# Designing an antibody Fv against a DUF2442 protein

The target was a bacterial DUF2442 domain-containing protein.

Target sequence: MVYFVVRTEITNISNHGVWLLSNDRELFLSYDDFPWFRDAPVGKILKVEEPTPDHFYWPDLDVDIGIETIEHPERFPLKFK

Starting Fv, numbered sequentially along each chain: VH: QVQLQQSDAELVKPGASVKISCKASGYTSIISGIHWAKQKPEQGLEWIGYIDFITGEIKYNEKFKGKATLTADKSSSTAYMQLNSLTSEDSAVYFCKRLVLDHWGQGTTLTVSS VL: DIQMTQSPASLSVSVGETVTITCRASENINGYLAWYQQKQGKSPQLLVYAASKLADGVPSRFSGSGSGTQYSLKINSLQSEDFGSYYCQHTYTPAITFGGGTRLEIK

Predicted complex (target, then binder):
């Protein structure tokens, strides 16, 4: 697992949400704003990619969101089921 | 699985406009946006622009400003590309693709004939 | 915009050979590079992303490498199904651009 230039990983999963590290910035994704993570298997949550800077993809959850949505969920309400 | 279904092939006259659609379906959570690309026969791929379904952000390749107009309908997860003032140089296959790298539409062939 | 220079433009090779296709970016793209295979009349199919990660289902004979401005796709022990066109693409900025392509033909 050699990936030299893009550093994206989940650093913490709590009862309130998920913490994402991207290029030395920590981002918080609450379960209230990002409900797909609330009951997801840990292994699926941990598998995150950053295909372009500041854009994140969870292949096993089919979650495809950008940093603006993560930082400002109140501005970009997401469709929930 | 995520599918991007593009509208059918078009045969149009020079000077006309056409609107190509790209409908996303089969996603289980959320899809952020769509890129568009052009490929003339026996030629490479050329990026046209991008539209974000969530933020509404639109970006264009400068070469296609004025030629292409990108819009979207968030409620149907459908992206649209309108091509204006068509000439034979616009005859090509046009692809949409999801921001995630492995989801492409099937392509829409545009033929502009006199 | 970031320009992608892909070489060679074409190759004529035999089954079983090993080939390397290269892409050079006009500026540092920090490993945000993808490789696609395209069969005639089909949509491009992802082979490699993030410079070196294989997409799901891609055979291990494909590998990507590189950093900064220089990137390569290597195909070990070519199979008959590997012939077609190959493109690199950066994903470092929203103005995603493609390399000019490499046509890989059987000889």
């Amino acid at each position: 697992m050699v990936y030299f230039v893009v550093r994206t990983e989940i650093t913490n999963i709590s009862n309130h949400g998920v913490w994402l590290l991207s290029n030395d910035r920590e981002l918080f994704l609450s379960y209230d704003d990002f409900p797909w993570f609330r009951d997801a298997p840990v292994g699926k949550i941990l598998k995150v990619e950053e295909p372009t800077p500041d854009h994140f993809y969870w292949p096993d959850l089919d979650v495809d969101i950008g940093i603006e949505t993560i930082e400002h969920p109140e501005r970009f309400p997401l469709k929930f089921k | 699985q995520v599918q991007l279904q593009q509208s059918d092939a078009e045969l149009v006259k020079p000077g006309a406009s056409v609107k190509i659609s790209c409908k996303a379906s089969g996603y289980t959570s959320i899809i952020s946006g769509i890129h568009w690309a052009k490929q003339k026969p026996e030629q490479g791929l050329e990026w046209i622009g991008y539209i974000d379904f969530i933020t509404g952000e639109i970006k264009y390749n400068e070469k296609f400003k004025g030629k292409a107009t990108l819009t979207a309908d968030k409620s149907s997860s459908t992206a649209y590309m309108q091509l204006n003032s068509l000439t034979s140089e616009d005859s090509a296959v046009y692809f949409c693709k999801r921001l995630v790298l492995d989801h492409w539409g099937q392509g829409t062939t545009l033929t502009v004939s006199s | 915009d970031i320009q992608m220079t892909q070489s060679p433009a074409s190759l004529s090779v035999s089954v079983g050979e090993t080939v390397t296709i290269t892409c050079r970016a006009s500026e540092n793209i920090n490993g945000y590079l993808a490789w696609y295979q395209q069969k005639q009349g089909k949509s491009p199919q992802l082979l490699v992303y993030a410079a070196s990660k294989l997409a799901d289902g891609v055979p291990s004979r494909f590998s990507g490498s590189g950093s900064g401005t220089q990137y390569s796709l290597k195909i070990n022990s070519l199979q008959s199904e590997d012939f077609g066109s190959y493109y690199c693409q950066h994903t470092y900025t929203p103005a995603i651009t493609f390399g000019g392509g490499t046509r890989l033909e059987i000889k």

All structures and binding effects are computed predictions and may be mistaken.

## Design 1

Heavy-chain Y27R+I31V+L99I was combined with light-chain Y32F. Heavy-chain Tyr27 and Ile31 had grazed target Asp62 and Asp64, respectively, and Leu99 had rested on target His55. Light-chain Tyr32 had covered target Pro51, Thr52 and Pro53.

Predicted binding improved, and all four changes were kept. Heavy-chain Ile99 added target Pro51, and light-chain Phe32 added target Arg7. This broader packing may explain the gain, although neither change was tested alone.

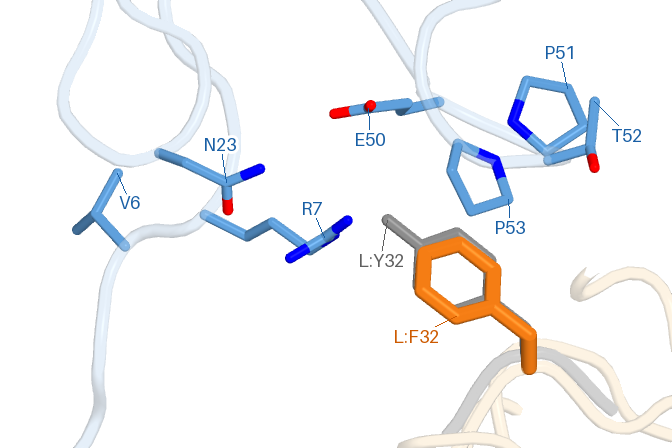
Light-chain Y32F near target Arg7 and Pro51 to Pro53, with the old side chain gray, the new orange and target residues blue. Each close-up shows one of several predicted models, with close polar atoms joined by dashes; the text goes by what most predictions agree on, which may be fewer bonds.

## Design 2

Heavy-chain I30F accompanied light-chain F32N+Y49F+T91A. Heavy-chain Ile30 had touched target Trp36 and Val63. Light-chain Phe32 and Thr91 had held the target's Pro51 loop, while Tyr49 had skimmed target Glu49.

The modelled interface deteriorated sharply. Heavy-chain Phe30 reached target Leu78, but light-chain Asn32 disengaged and Ala91 lost the hydrogen bonds to target Pro51 and Thr52. Releasing that loop probably outweighed the added packing.

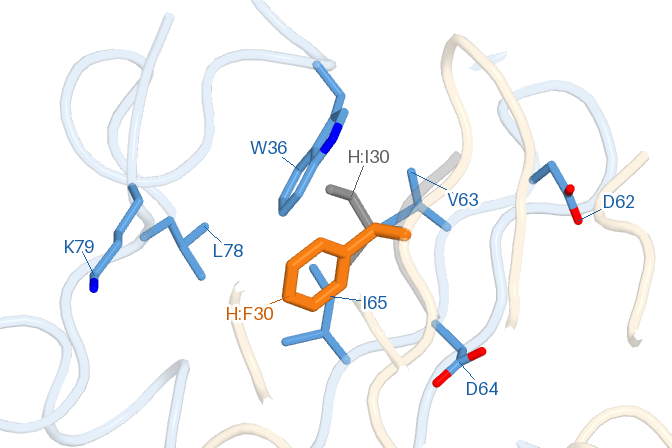
Heavy-chain I30F beside target Trp36, Val63 and Leu78.

## Design 3

Next came heavy-chain S29Y+V31I+V100A with light-chain Y49R. Heavy-chain Ser29 had hydrogen-bonded to target Asp62, Val31 had brushed target Asp64, and Val100 had met target Tyr57. Light-chain Tyr49 had scarcely reached target Glu49.

This design came out ahead in the prediction and became the best design so far. Light-chain Arg49 formed a salt bridge with target Glu49, as did light-chain Asp56 with target Lys47. Heavy-chain Ala100 retained target Tyr57, while Tyr29 lost the serine's hydrogen bond. Better charge pairing plausibly contributed.

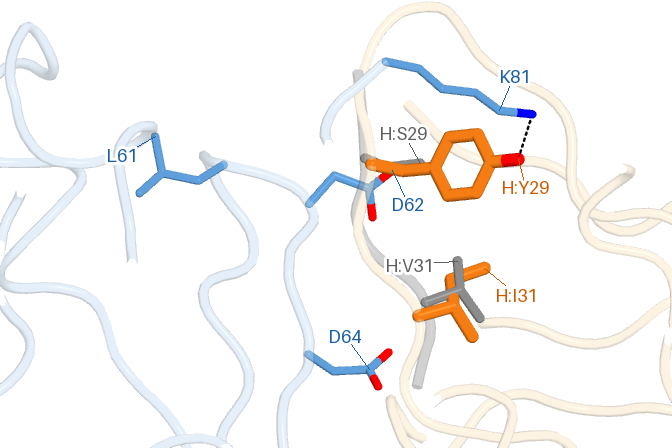
Heavy-chain S29Y+V31I near target Asp62 and Asp64.

## Design 4

Heavy-chain I30A was paired with light-chain P94L. The isoleucine had nestled among target Trp36, Val63, Ile65 and Leu78; the proline had made no lasting contact.

The modelled interface improved, and both changes were carried forward. Heavy-chain Ala30 still touched target Trp36 and kept its backbone hydrogen bond to target Asp64. Heavy-chain Tyr29 and Ser32 gained target Trp36 and Ile65, respectively, and light-chain Leu94 reached target His55. Alanine may have let its neighbours settle closer while leucine added nonpolar contact.

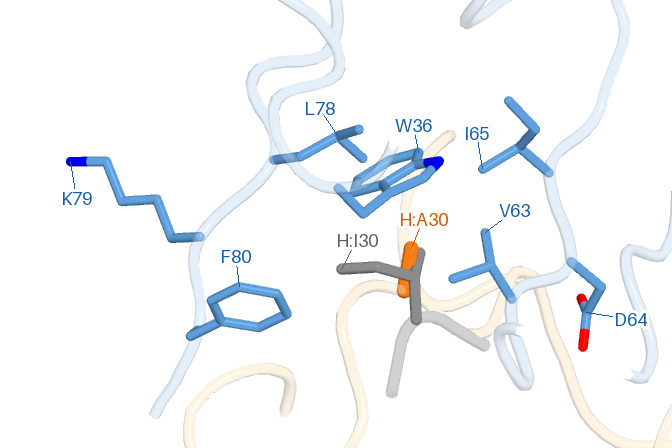
Heavy-chain I30A among target Trp36, Val63, Ile65 and Leu78.

## Design 5

Heavy-chain S32Q+I54F replaced a serine hydrogen-bonded to target Asp64 and an isoleucine lying against target Thr69, Phe76 and Leu78.

Predicted binding was essentially unchanged, and the pair was not kept. Heavy-chain Gln32 traded its side-chain bond to target Asp64 for bonds to target Gly66 and Thr69, while Phe54 retained only target Leu78. Gains and losses apparently cancelled.

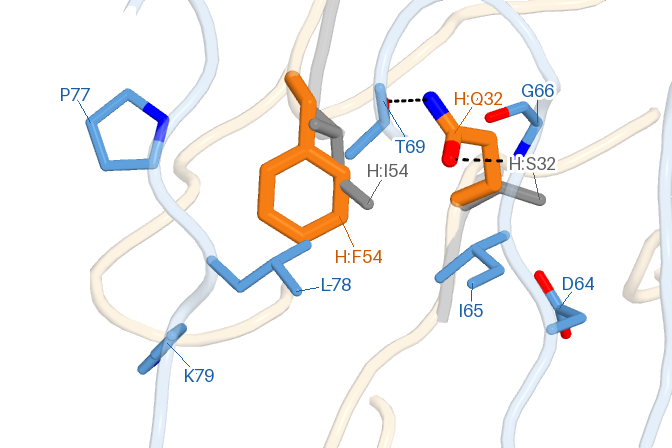
Heavy-chain S32Q+I54F near target Asp64, Gly66, Thr69 and Leu78.

## Design 6

This design joined heavy-chain T55K+L101Y+D102T to light-chain T93P. Heavy-chain Thr55 and Leu101 had contacted target Phe76 and Pro51, respectively. Heavy-chain Asp102 had grazed target Tyr57, and light-chain Thr93 target Thr52.

It fell far behind in the prediction. The Fv could not be placed reliably on the target, so contacts could not explain the result.

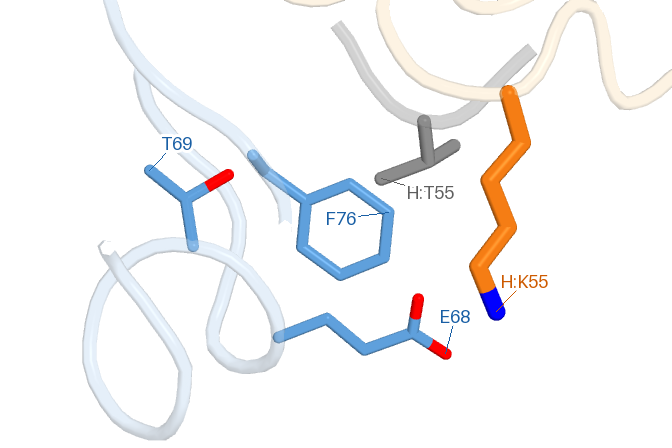
Heavy-chain T55K, overlaid on the earlier design's pose, near target Glu68, Thr69 and Phe76.

## Design 7

Heavy-chain R27D+S32E+A100D came with light-chain L94R. Heavy-chain Arg27 had skimmed target Asp62, Ser32 had bonded to target Asp64, and Ala100 had touched target Tyr57. Light-chain Leu94 had met target His55.

Predicted binding was greatly reduced. Heavy-chain Glu32 sat close to target Asp64, and heavy-chain Asp100 left target Tyr57 for Thr52 and His55. Repulsion from the acidic target strand probably outweighed new hydrogen bonds, including that from light-chain Arg94 to target His55.

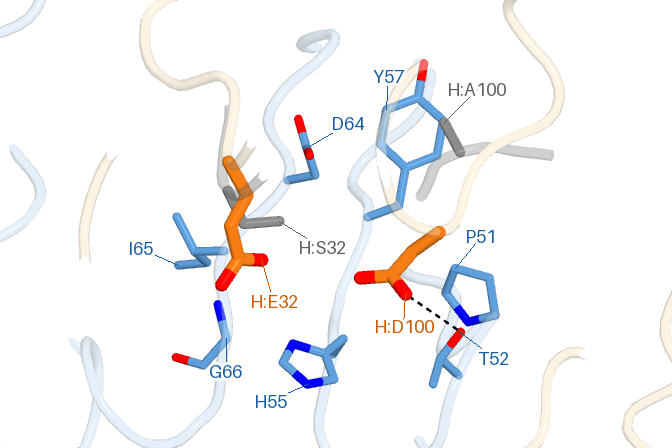
Heavy-chain S32E+A100D near target Thr52, His55, Tyr57 and Asp64.

## Design 8

Heavy-chain Y50K and light-chain I96Y altered residues that had only brushed target His55 and Thr52, respectively.

The pair was expected to hurt binding. Light-chain Tyr96 pressed against target Thr52, but light-chain Thr91 lost its bond to that residue and light-chain Leu94 left target His55. The larger ring may have displaced useful neighbours.

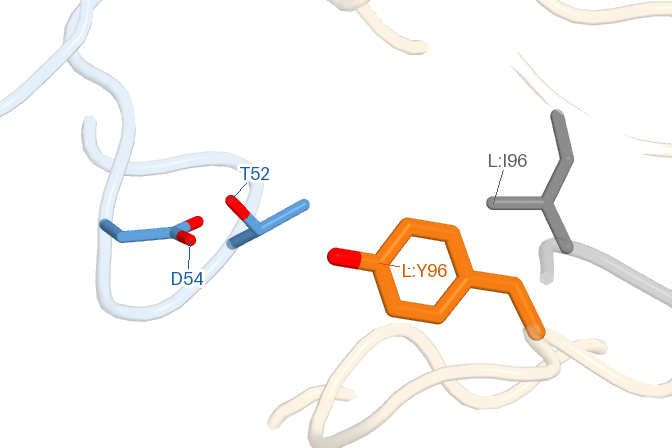
Light-chain I96Y beside target Thr52 and Asp54.

## Design 9

Heavy-chain T28E was tried with light-chain R49Y+D56L+T93R. Light-chain Arg49 had formed the salt bridge to target Glu49. The other contacts had been marginal: heavy-chain Thr28 with target Asp62 and Phe80, and light-chain Asp56 and Thr93 with target Lys47 and Thr52, respectively.

The modelled interface deteriorated. Light-chain Tyr49 hydrogen-bonded to target Glu49, while heavy-chain Glu28 and light-chain Leu56 found no stable partner. A neutral donor probably suited the glutamate less well than a positive charge.

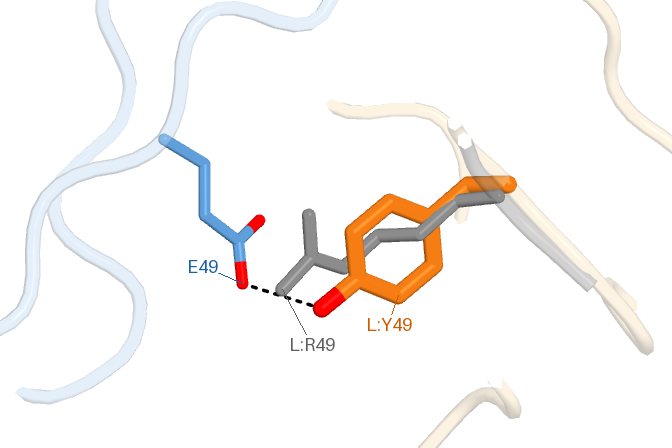
Light-chain R49Y beside target Glu49.

## Design 10

Heavy-chain S32H+R98Y changed the serine bonded to target Asp64 and the arginine that had formed salt bridges with target Asp62 and Asp64.

Predicted binding was reduced. Heavy-chain His32 bonded to target Gly66 and Thr69, but heavy-chain Tyr98 disengaged and Ala30 lost its backbone bond to target Asp64. Since design 5 tolerated a similarly placed glutamine, losing the arginine was the likelier cause.

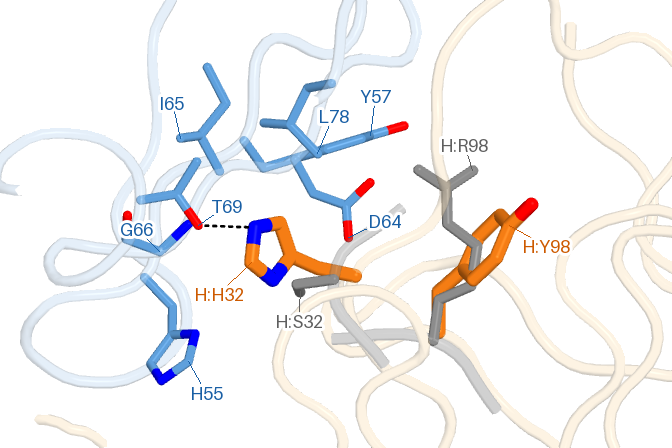
Heavy-chain S32H+R98Y near target Asp64, Gly66 and Thr69.

## Design 11

Heavy-chain Y29D+A30E accompanied light-chain F32M+R49L. Both heavy-chain residues had touched target Trp36. Light-chain Phe32 had covered target Arg7 and the Pro51 loop, and Arg49 had paired with target Glu49.

The prediction put this design far behind. Heavy-chain Glu30 approached target Asp62, light-chain Met32 lost target Arg7 and Pro51, and the Glu49 salt bridge disappeared. Repulsion and poorer packing probably compounded each other.

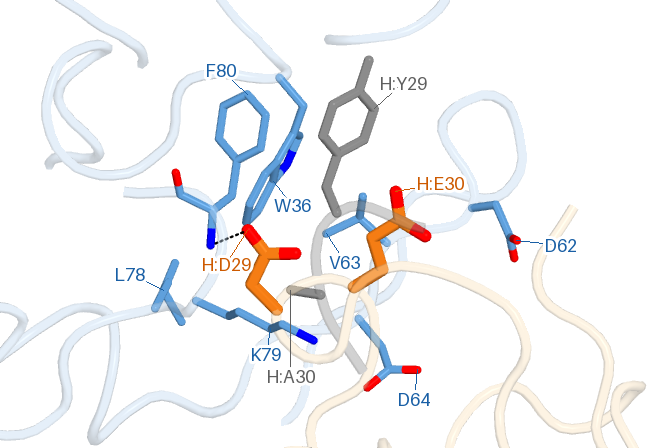
Heavy-chain Y29D+A30E near target Trp36, Asp62 and Phe80.

## Design 12

Heavy-chain Y29S+A30I+I99L and light-chain F32Y restored starting residues. Heavy-chain Tyr29 had contacted target Trp36, Val63 and Phe80, Ala30 target Trp36, and Ile99 target Pro51 and His55. Light-chain Phe32 had spanned target Arg7 and the Pro51 loop.

Together the reversions were expected to hurt. Heavy-chain Ile30 took over the tyrosine's hydrophobic partners, but Leu99 lost target Pro51, and light-chain Tyr32 exchanged target Arg7 for Val6. These losses mirrored the gains in design 1, suggesting those contacts mattered.

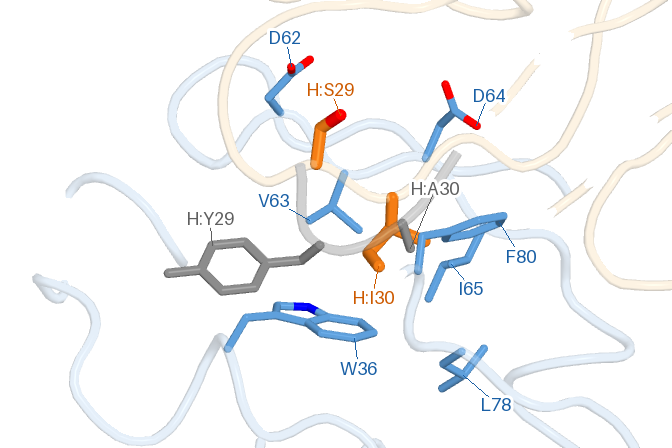
Heavy-chain Y29S+A30I near target Trp36, Asp62, Val63 and Phe80.

## Design 13

Heavy-chain D102W was combined with light-chain F32W. The aspartate had grazed target Tyr57; the phenylalanine had rested on target Arg7 and the Pro51 loop.

This design came out behind in the prediction. Both tryptophans touched target Pro51, and light-chain Trp32 spread onto target Val5, Val6 and Glu50. However, heavy-chain Ile99 lost target Pro51 and His55, perhaps crowded out by the added bulk.

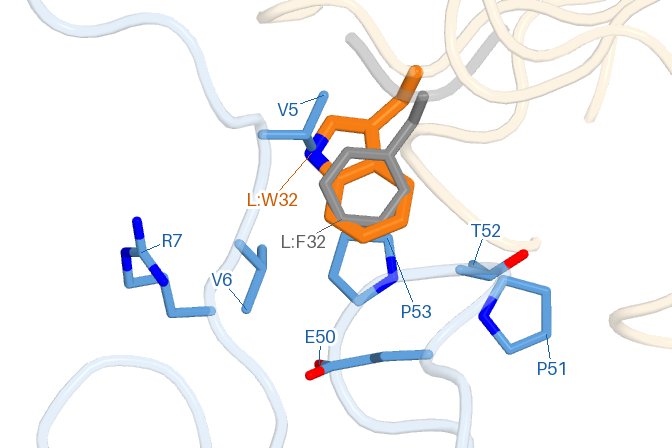
Light-chain F32W near target Val5 to Arg7 and Glu50 to Pro53.

## Design 14

Heavy-chain Y50L+R98N+H103Y came with light-chain D56T. Heavy-chain Arg98 had bridged target Asp62 and Asp64, and His103 had hydrogen-bonded to target Tyr57. Heavy-chain Tyr50 had skimmed target His55, and light-chain Asp56 target Lys47.

Predicted binding dropped steeply. Heavy-chain Asn98 and Tyr103 made only glancing contacts, and the other new residues made no lasting ones. As in design 10, leaving the target's aspartates without their positive partner was probably costly.

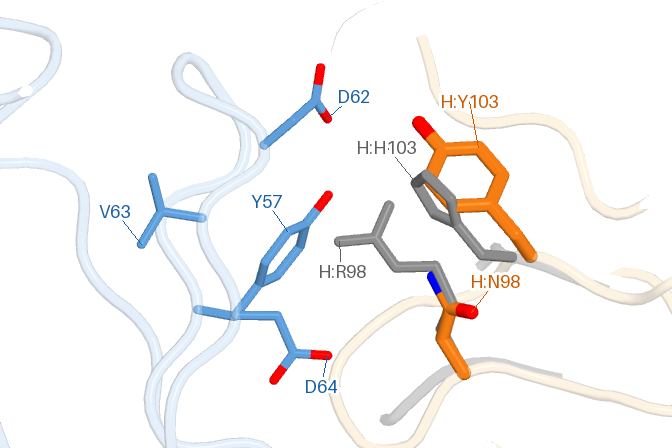
Heavy-chain R98N+H103Y near target Tyr57, Asp62 and Asp64.

## Design 15

Heavy-chain Y29D+G33T+L101T was joined to light-chain L94I. Heavy-chain Tyr29 had covered the target's Trp36 patch, Gly33 had brushed target Asp64, and Leu101 had met target Pro51. Light-chain Leu94 had touched target His55.

The modelled interface deteriorated. Light-chain Ile94 kept its partner, and heavy-chain Asp29 hydrogen-bonded to target Trp36 but lost Val63 and Phe80. Heavy-chain Thr101 and Ile99 both left target Pro51. Smaller, polar side chains seemingly covered these nonpolar surfaces less well.

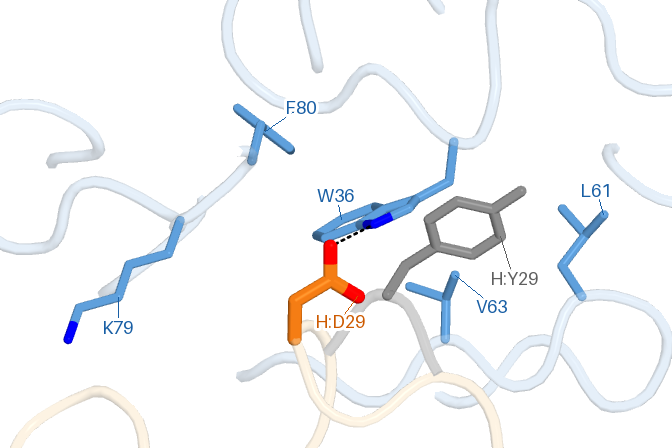
Heavy-chain Y29D near target Trp36, Val63 and Phe80.

## Design 16

Heavy-chain S32T+I99F accompanied light-chain T91N+L94Y. Heavy-chain Ser32 had engaged target Asp64 and Ile65, and Ile99 target Pro51 and His55. Light-chain Thr91 had bonded to target Pro51 and Thr52, and Leu94 had touched target His55.

These changes were expected to hurt badly. Light-chain Asn91 preserved the hydrogen bonds, but Tyr94 disengaged. Heavy-chain Thr32 lost target Ile65, and Phe99 shifted from target Pro51 to Thr52. The aromatic rings may have fitted poorly around target His55.

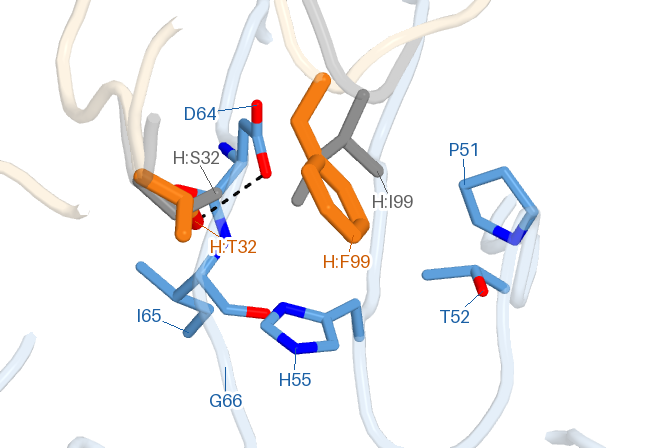
Heavy-chain S32T+I99F near target Pro51, His55 and Asp64.

## Design 17

Heavy-chain Y29F+A30T+I99H was tried with light-chain T91H. Heavy-chain Tyr29 and Ala30 had shared target Trp36, while heavy-chain Ile99 and light-chain Thr91 had both engaged target Pro51.

Predicted binding was much reduced. Heavy-chain Phe29 and Thr30 retained target Trp36, but heavy-chain His99 and Leu101 and light-chain Phe32 all lost target Pro51. Light-chain His91 now lay against that proline without bonding to target Thr52, possibly disrupting the fit around the loop.

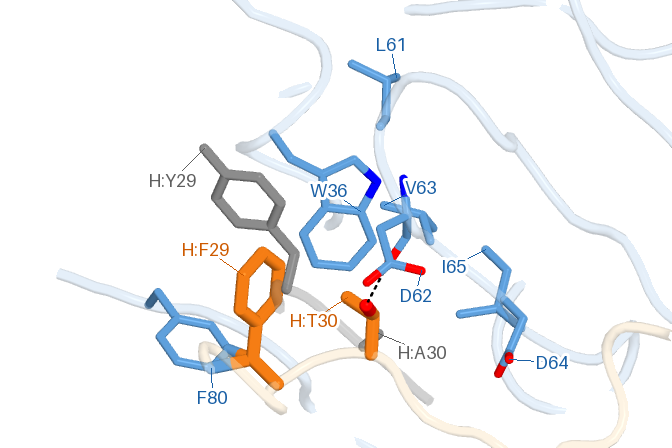
Heavy-chain Y29F+A30T near target Trp36, Val63 and Phe80.

## Design 18

Heavy-chain A100F was paired with light-chain T91H. The alanine had touched target Tyr57, and the threonine had bonded to target Pro51 and Thr52.

The modelled interface deteriorated severely. Light-chain His91 kept those bonds, and heavy-chain Phe100 added target Pro51 and Asp64. Yet heavy-chain Ala30 and Ser32 lost their backbone pairing with target Asp64. The phenylalanine may have wedged them away, although the histidine could also have contributed.

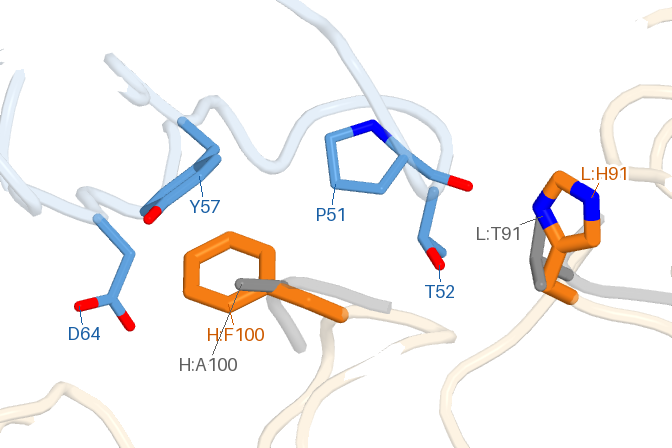
Light-chain T91H and heavy-chain A100F near target Pro51, Thr52, Tyr57 and Asp64.

## What the predictions favored

Design 4 was the best overall, far ahead of the start in predicted binding. It carried heavy-chain Y27R+S29Y+I30A+L99I+V100A and light-chain Y32F+Y49R+P94L.

Final sequence: VH: QVQLQQSDAELVKPGASVKISCKASGRTYAISGIHWAKQKPEQGLEWIGYIDFITGEIKYNEKFKGKATLTADKSSSTAYMQLNSLTSEDSAVYFCKRIALDHWGQGTTLTVSS VL: DIQMTQSPASLSVSVGETVTITCRASENINGFLAWYQQKQGKSPQLLVRAASKLADGVPSRFSGSGSGTQYSLKINSLQSEDFGSYYCQHTYTLAITFGGGTRLEIK

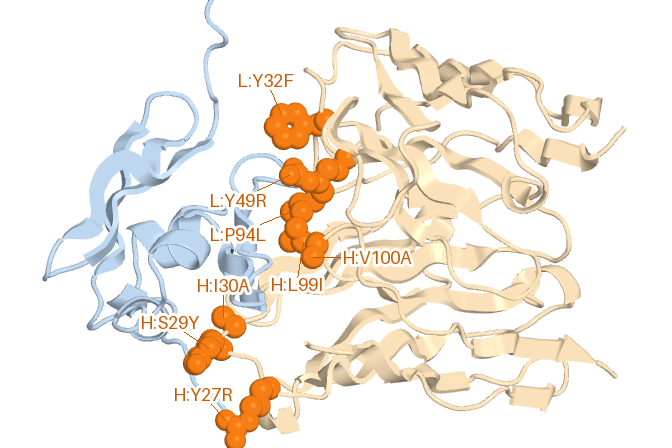
The final complex, with the target pale blue, the binder pale orange and side chains that differ from the start as orange spheres.

Because changes always came in groups, preferences at single positions remained inferences. The predictions favored positive charges facing the target's acids: heavy-chain Arg98 at target Asp62 and Asp64, and light-chain Arg49 at target Glu49. They also favored aromatic heavy-chain Tyr29 on the target's Trp36 patch, with small heavy-chain Ala30 and Ser32 pairing with the backbone of target Asp64.

Around target Pro51, His55 and Tyr57, the preferred side chains were nonpolar: heavy-chain Ile99, Ala100 and Leu101, and light-chain Phe32 and Leu94. Compact, polar light-chain Thr91 supplied hydrogen bonds, and every design that replaced it fell far behind.

The predictions disfavored acids at heavy-chain positions 29, 30, 32 and 100, loss of either salt-bridging arginine, and bulky rings that gained contacts at their neighbours' expense.